The starting design is a 93-residue helical minibinder directed at an HMA domain-containing protein from Chitinophaga.

Target sequence: MYNVRLNYSLLFLCLFFFNACAEDHASLRKSIHSLDADMLSTGTYVIIPNQGCEGCISQAEAFVKKNITKDNIRYVFTRIQSTKLLKIKLGNDIMSSRKILLDTANTIEYPDKKNDIYPMIVTVSDHKVSRITYQSPTTGGLTELLNDK

Starting binder: MRRRERRRIRRMIYRLYSEIIRVLPESGLENDPEIRRLLRRLERAMRRLERMPPPSDQEEERMLEEMLQIIEDILEEIEEELERQRRRRRRRR

Predicted structure:
Amino acid sequence: MYNVRLNYSLLFLCLFFFNACAEDHASLRKSIHSLDADMLSTGTYVIIPNQGCEGCISQAEAFVKKNITKDNIRYVFTRIQSTKLLKIKLGNDIMSSRKILLDTANTIEYPDKKNDIYPMIVTVSDHKVSRITYQSPTTGGLTELLNDK
Amino acid sequence: MRRRERRRIRRMIYRLYSEIIRVLPESGLENDPEIRRLLRRLERAMRRLERMPPPSDQEEERMLEEMLQIIEDILEEIEEELERQRRRRRRRR
Repeated sequence: MYNVRLNYSLLFLCLFFFNACAEDHASLRKSIHSLDADMLSTGTYVIIPNQGCEGCISQAEAFVKKNITKDNIRYVFTRIQSTKLLKIKLGNDIMSSRKILLDTANTIEYPDKKNDIYPMIVTVSDHKVSRITYQSPTTGGLTELLNDK
Repeated sequence: MRRRERRRIRRMIYRLYSEIIRVLPESGLENDPEIRRLLRRLERAMRRLERMPPPSDQEEERMLEEMLQIIEDILEEIEEELERQRRRRRRRR
């Protein structure tokens, strides 16, 4: 009887594990919601790391400045080394926007660690993460964001 | 402080230095005497880190803390200048 009860525990653990895989991005959604109490039900979050691909990050910072007036896009800065420097680069008006979210507790975890050096574009539909793309030397996630209405 | 943490802080310092150099012209402070003084102190500390013999672990930790303080002082000066510029623009309106 011991082995039977152990097998049921392993079966329940496997079912729980499969459910977690079906909700691959639930932890990312929860991290975004912890930073943005009025989280978009449908829209886009651009996650911008402080370290990694310098050109990609600079492109994302420029994108923020150009597109801050768009209501369906919000920005999460993560792994911040200096909020003063970020404020200097973006300017006080942009930094005061409700669309700017500062992940000071480093709660954002990239689904794939190899991509954590790139800005990450997170599409939300009906309160769920529906798509993740990146701005990298080989992918144009920010450009695609503007082309997709 | 562990060696892995010191390496991480060293990389952060060089990155912050690079960012400061990039934003200084935009703030108009690239020739400011106080900024120049702070940059020379920071650059001397950066060169000392690369000199032989290398610093001990404790000496390196003290140097990294000093460099972070210098970076903070530079960023504070830049922030204060940008606020002064904003106040001038508001008065002209």

Every structure and binding effect described here is computed, and none has been measured.

The binder lays its first and third helices against a helical stretch of the target running from Lys84 to Asp93. Binder residues Val23, Leu75, Ile78 and Leu82 gather around target Ile88. Nearby, binder Glu19, Glu72, Glu79 and Arg86 form salt bridges with target Lys89, Lys84, Lys87 and Asp93, respectively. Binder Met12 and Arg15 reach the target's loops at Gln81 and Gln51.

Each variant is built on the best design so far, the incumbent, and compared with it. Mutations always refer to the binder.

## Position 12

Q: Binder Met12, in helix 1, rests against target Gln81. I'd welcome your opinion: does M12A push predicted affinity up or down?

A: Neither direction, it seems, so the starting design stays. Alanine only grazes Gln81, which suggests that methionine's contact with this polar loop residue is worth little.

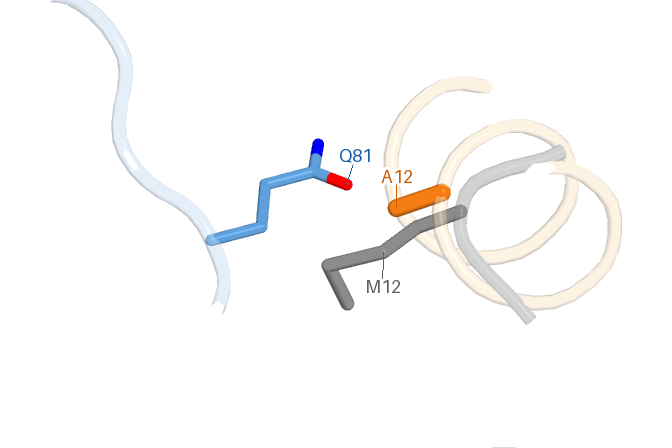
M12A beside target Gln81, with the old side chain in gray, the new one in orange and the target residue in blue. Dashes in these pictures mark polar contacts in a single prediction; some don't hold up in repeat predictions, and the text doesn't count them.

## Position 72

Q: Binder Glu72, in helix 3, lies against target Lys84 and forms a salt bridge with it. Does the E72Y variant gain or lose predicted affinity?

A: It loses a great deal and is set aside. No reliable bound arrangement emerges. Tyrosine removes the negative charge and adds a bulky ring, and either could be responsible.

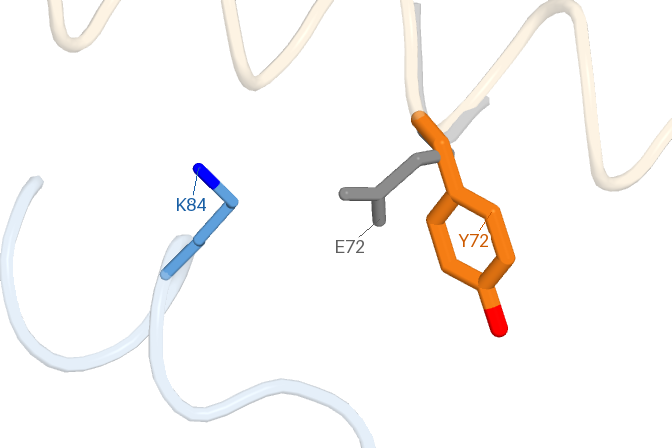
E72Y with target Lys84.

## Positions 16 and 76

Q: Binder Leu16 brushes target Gln81, Ser82 and Leu85, while binder Glu76 brushes Lys84. Excuse the basic question, but what do L16K and E76N together do to predicted affinity?

A: They reduce it sharply, and both are dropped. The model cannot place this binder with confidence. A new positive charge near Leu85 and a lost acid near Lys84 are both plausible causes, but this variant cannot separate them.

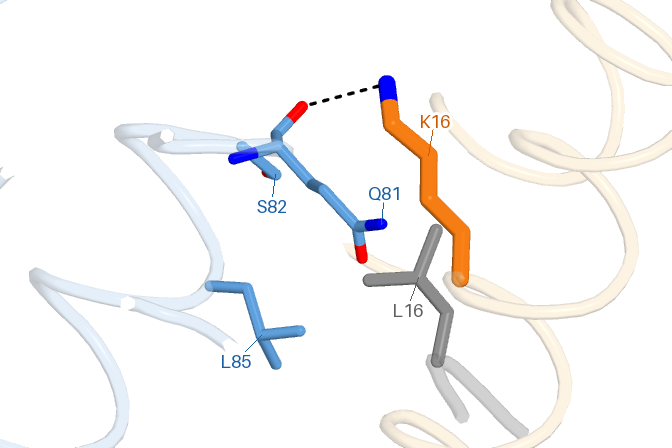
L16K with target Gln81, Ser82 and Leu85.

## Position 11

Q: Binder Arg11, in helix 1, has no lasting contact with the target. True or false: R11A is predicted to outperform the incumbent in binding.

A: True, and it becomes the incumbent. Ala11 makes no lasting contact either, so contacts do not explain the gain. Alanine may steady the helix or ease repulsion among the binder's many arginines.

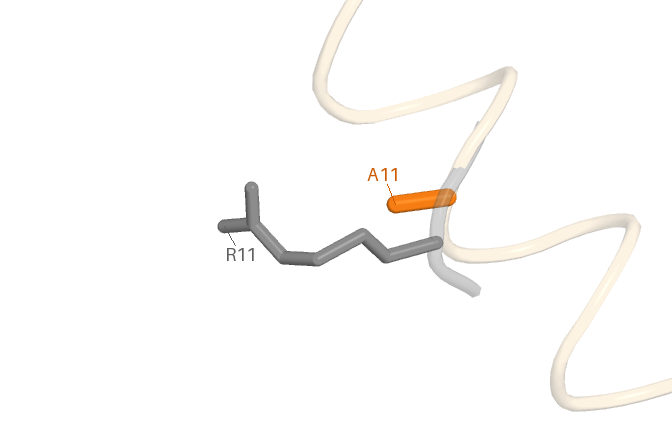
R11A, with no target residue close enough to draw.

## Position 82

Q: In this incumbent, binder Leu82 lightly touches target Ile88 from helix 3. Would you estimate that L82I improves, impairs or maintains binding?

A: It likely maintains predicted binding, and leucine stays. Isoleucine makes the same light contact, so this edge of the hydrophobic patch seems indifferent to where the side chain branches.

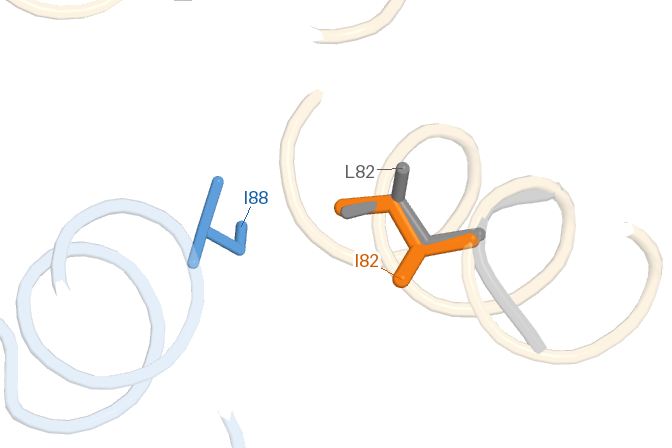
L82I with target Ile88.

## Position 19

Q: Binder Glu19 leans on target Leu85 and pairs with Lys89, but also sits near the like-charged Glu54. In your opinion, does E19D move predicted affinity up or down?

A: Down, so glutamate stays. Aspartate keeps the salt bridge and lies against Leu85 and Lys89, but binder Arg15 loses its packing against target Gln51. Perhaps the shorter side chain shifts helix 1 in reaching its partner.

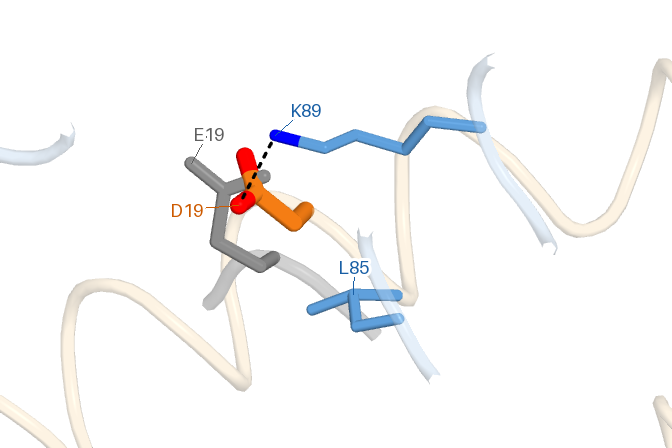
E19D with target Leu85 and Lys89.

## Position 22

Q: Binder Arg22, in helix 1, just reaches target Ser58. Tell me whether the R22N variant gains or loses predicted affinity.

A: Neither; it is about unchanged, and arginine stays. The shorter asparagine has no persistent target contact, suggesting that the touch on Ser58 adds little.

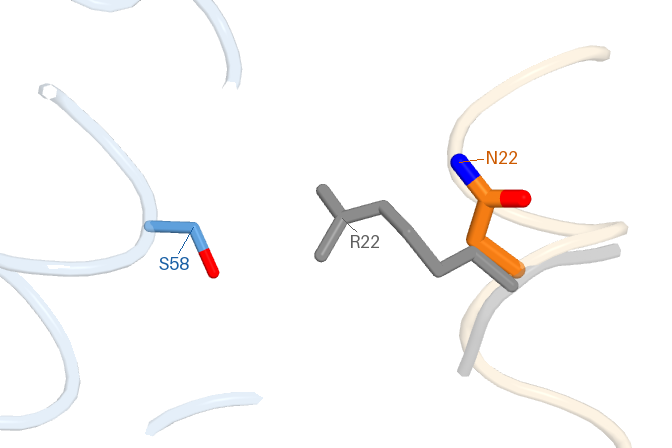
R22N with target Ser58.

## Position 75

Q: Binder Leu75, in helix 3, nestles among target Lys84, Leu85 and Ile88. What does L75Y do to predicted affinity?

A: It reduces it greatly, and leucine stays. The variant finds no dependable docking position. A larger, rigid ring with a polar tip probably fits poorly into this nonpolar space.

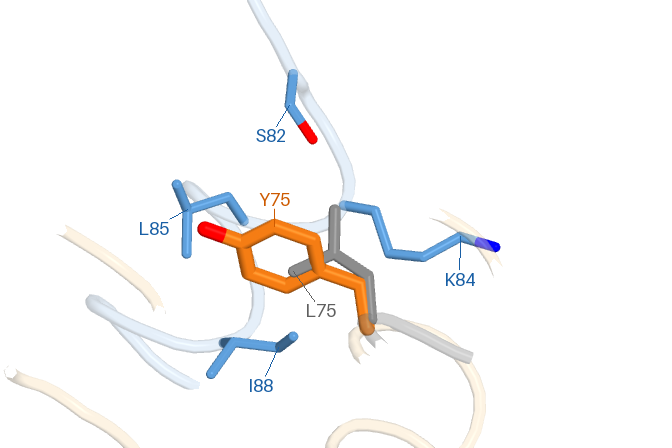
L75Y laid onto the incumbent's pose, with target Ser82, Lys84, Leu85 and Ile88.

## Position 72 again

Q: Binder Glu72 still forms its salt bridge with target Lys84. True or false: E72D is predicted to bind better than the incumbent.

A: False, the two roughly tie, and glutamate stays. Aspartate also bridges to Lys84. Read alongside the tyrosine variant, this suggests that the charge matters more than the acid's exact length.

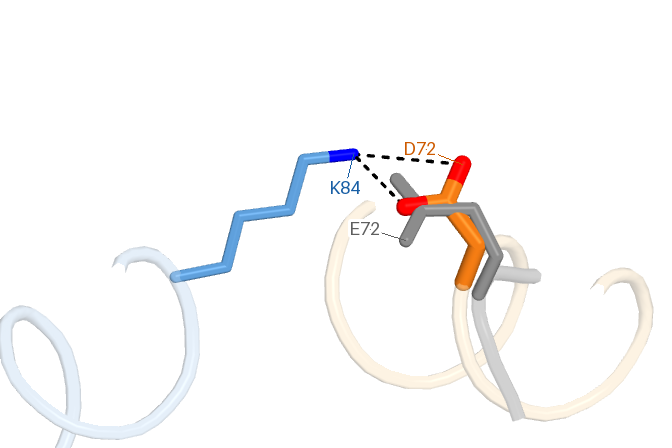
E72D with target Lys84.

## Position 79

Q: In the incumbent, binder Glu79 lies against target Lys84 and Ile88 without a salt bridge. Estimate whether E79L improves, impairs or maintains binding.

A: It likely improves predicted binding, and the new incumbent carries R11A and E79L. Leucine contacts Lys84, Lys87 and Ile88, while binder Glu76 gains a salt bridge to Lys84. Lysine has a long hydrocarbon stem beneath its charge, so these stems and Ile88 plausibly offer a surface better suited to leucine than to an acid.

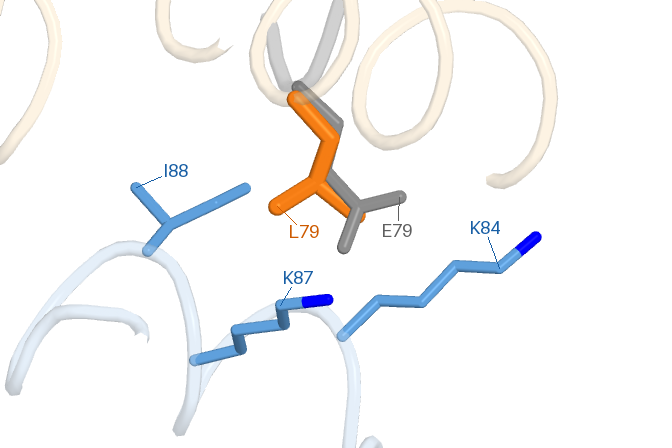
E79L with target Lys84, Lys87 and Ile88.

## Position 23

Q: Binder Val23, in helix 1, presses against target Ile88 and Lys89. Would you say V23A pushes predicted affinity up or down?

A: Down, and valine stays. Alanine only skims Ile88. Binder Arg22 is no longer close to the like-charged target Lys89, but any relief there seems outweighed by the lost hydrophobic packing.

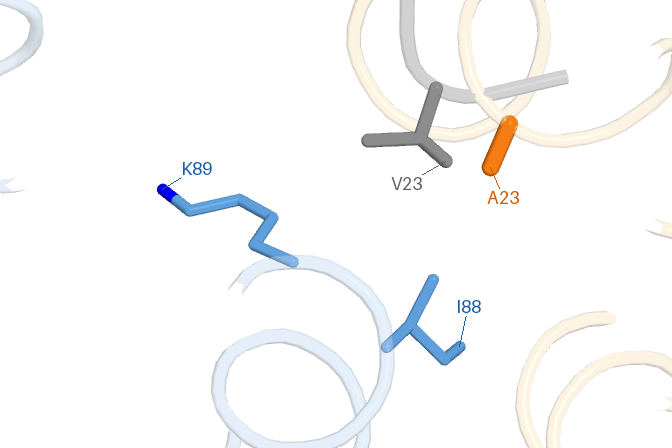
V23A with target Ile88 and Lys89.

## Position 68

Q: Binder Leu68, in helix 3, makes no consistent target contact. Does the L68R variant gain or lose predicted affinity?

A: Neither, so leucine stays. Arginine does not engage the target either. Binder Arg22 is no longer near target Lys89, and binder Glu72 loses its packing against Lys84, with no evident net effect.

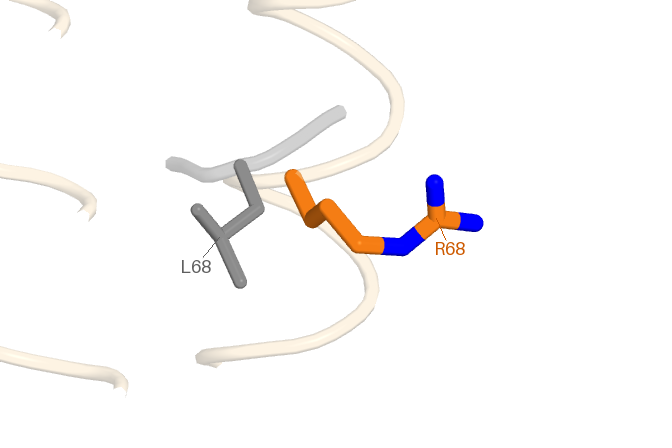
L68R, with no target residue near enough to show.

## Position 16 alone

Q: Binder Leu16 makes only glancing contact with target Gln81, Ser82 and Leu85. Forgive another basic question: what does L16A do to predicted affinity?

A: It reduces it drastically, and leucine stays. No trustworthy complex emerges. Such light contacts hardly explain the loss; leucine may instead brace the binder's helices in their binding arrangement. That would also fit the earlier variant containing L16K.

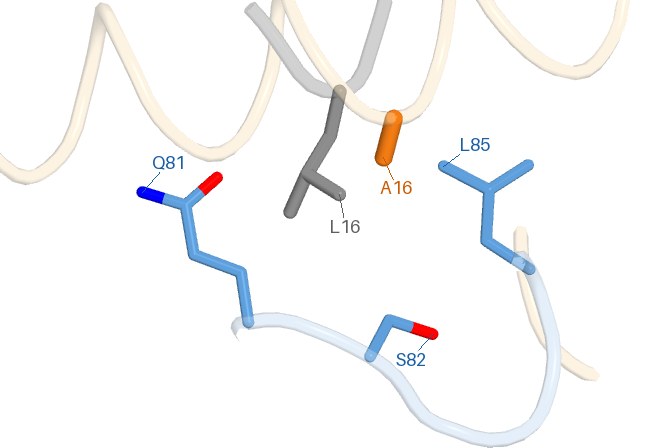
L16A laid onto the incumbent's pose, with target Gln81, Ser82 and Leu85.

## Leucine at 72

Q: Binder Glu72 both lies along target Lys84 and pairs with its charge. True or false: E72L is predicted to outperform the incumbent.

A: False, it falls far short and is discarded. Its placement on the target becomes uncertain. Leucine could cover a lysine stem, as it does from position 79, but here the salt bridge appears to be what counts.

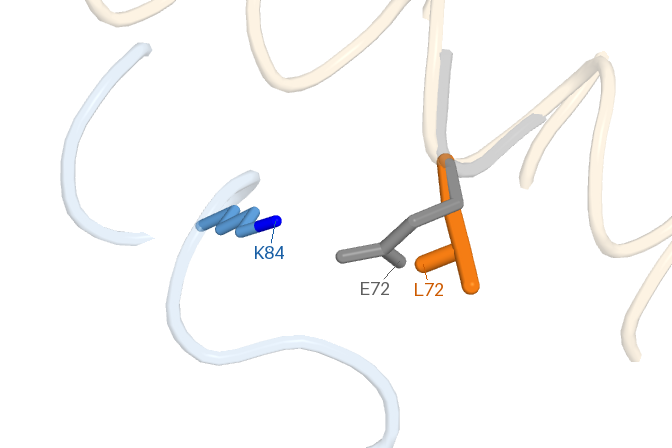
E72L laid onto the incumbent's pose, with target Lys84.

## Positions 76 and 80

Q: In helix 3, binder Glu76 bridges to target Lys84, while binder Glu80 has no regular target contact. Do you expect E76D with E80R to improve, impair or maintain binding?

A: The pair likely improves predicted binding, and both join the incumbent. Asp76 keeps the bridge, and Arg80 does not engage the target. Binder Arg22 now pairs with target Glu54 and no longer sits near Lys89, while binder Glu72 loses its packing against Lys84. Better charge pairing may explain the gain, but neither mutation can be credited alone.

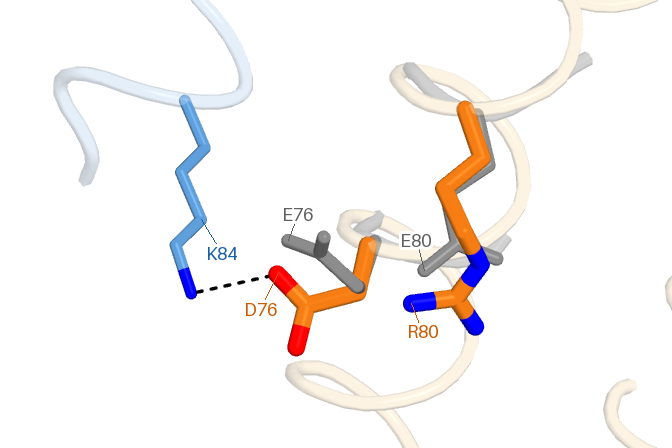
E76D and E80R, with target Lys84.

## Position 75 again

Q: Binder Leu75 still sits among target Lys84, Leu85 and Ile88, now with Asp76 and Leu79 as its binder neighbors. What is your view: does L75Y send predicted affinity up or down here?

A: Far down, so leucine stays. This time tyrosine is modelled against the same residues that leucine touches. Touching the same partners evidently does not ensure a good fit, and the ring's size or hydroxyl remains the likely problem.

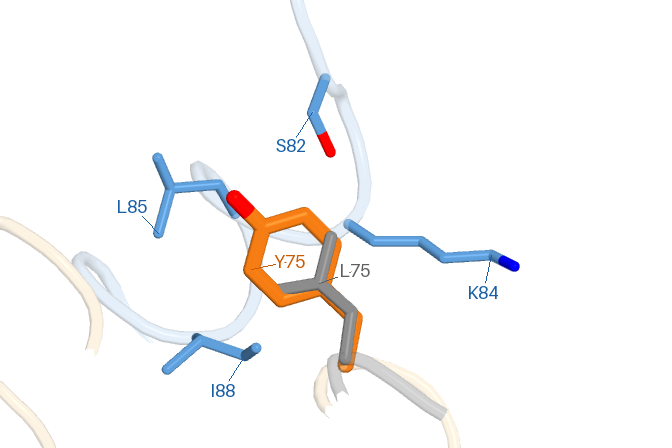
L75Y with target Ser82, Lys84, Leu85 and Ile88.

## Alanine at 72

Q: Binder Glu72 now shares target Lys84 with binder Asp76, each forming a salt bridge. Tell me whether the E72A variant gains or loses predicted affinity.

A: It loses heavily, and glutamate stays. Alanine scarcely reaches Lys84, and Asp76 apparently cannot compensate. Small, aliphatic and aromatic replacements all fare badly here while aspartate is tolerated, which points to the negative charge.

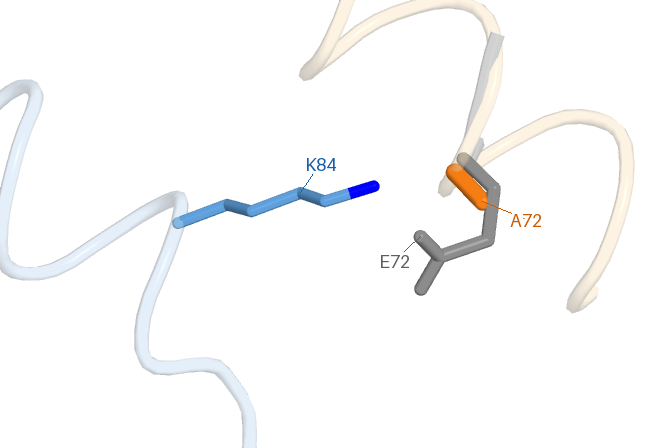
E72A with target Lys84.

## Position 27

Q: Binder Ser27, in helix 1, makes faint contact with target Ile88. What does S27Y do to predicted affinity?

A: It leaves it about the same, and serine stays. Tyrosine settles against Ile88 and hydrogen-bonds to its backbone. The added contacts bring no clear benefit, perhaps because fixing a large side chain in place has its own cost.

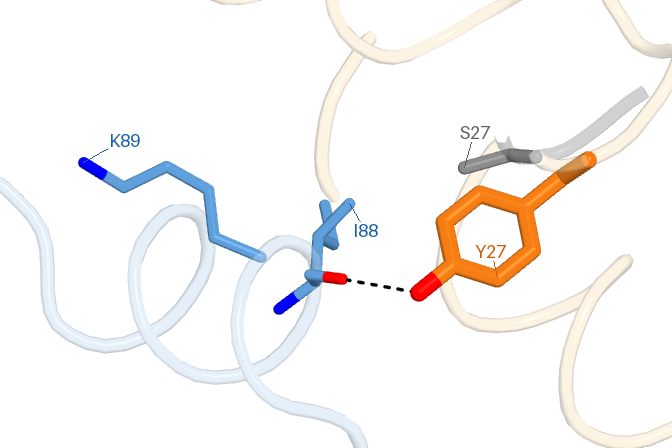
S27Y with target Ile88 and Lys89.

## What this target wants

The best design carries R11A, E76D, E79L and E80R. It is predicted to bind far better than the start, with a confidently modelled interface.

Final binder: MRRRERRRIRAMIYRLYSEIIRVLPESGLENDPEIRRLLRRLERAMRRLERMPPPSDQEEERMLEEMLQIIEDILDEILRELERQRRRRRRRR

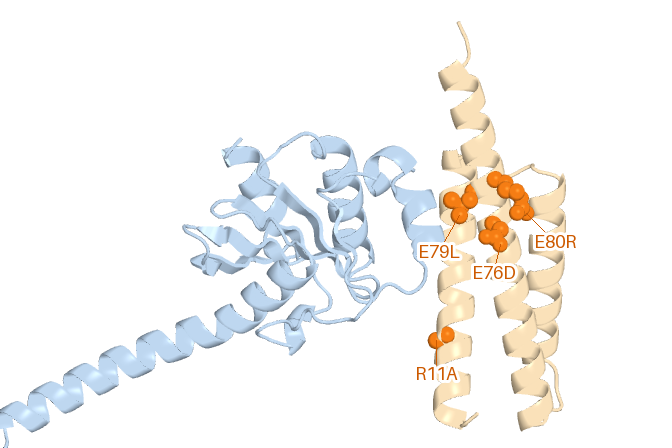
The whole final complex, with the target in pale blue, the binder in pale orange and the side chains that differ from the start as orange spheres.

The predictions favor aliphatic side chains around target Leu85, Ile88 and the stems of Lys84 and Lys87. On the binder, that means valine at 23 and leucine at 75 and 79, supported by Ile78 and either leucine or isoleucine at 82. They also favor keeping Leu16, despite its slight contact.

Around that patch, they favor complementary charges. Binder position 72 needs an acid, of either length, facing target Lys84, and Asp76 joins it in the best design. At 19, glutamate suits the site by target Lys89 better than aspartate. Binder Arg15 hydrogen-bonds to target Gln51 and Gln81, and binder Arg22 and Arg86 pair with target Glu54 and Asp93, though no variant isolates the value of those bonds. Away from the contacts, alanine is favored over arginine at 11.

The predictions argue against removing the charge at 72, placing tyrosine at 75, or shrinking 16 or 23 to alanine. The changes tried at 12, 22, 27 and 68 make little difference.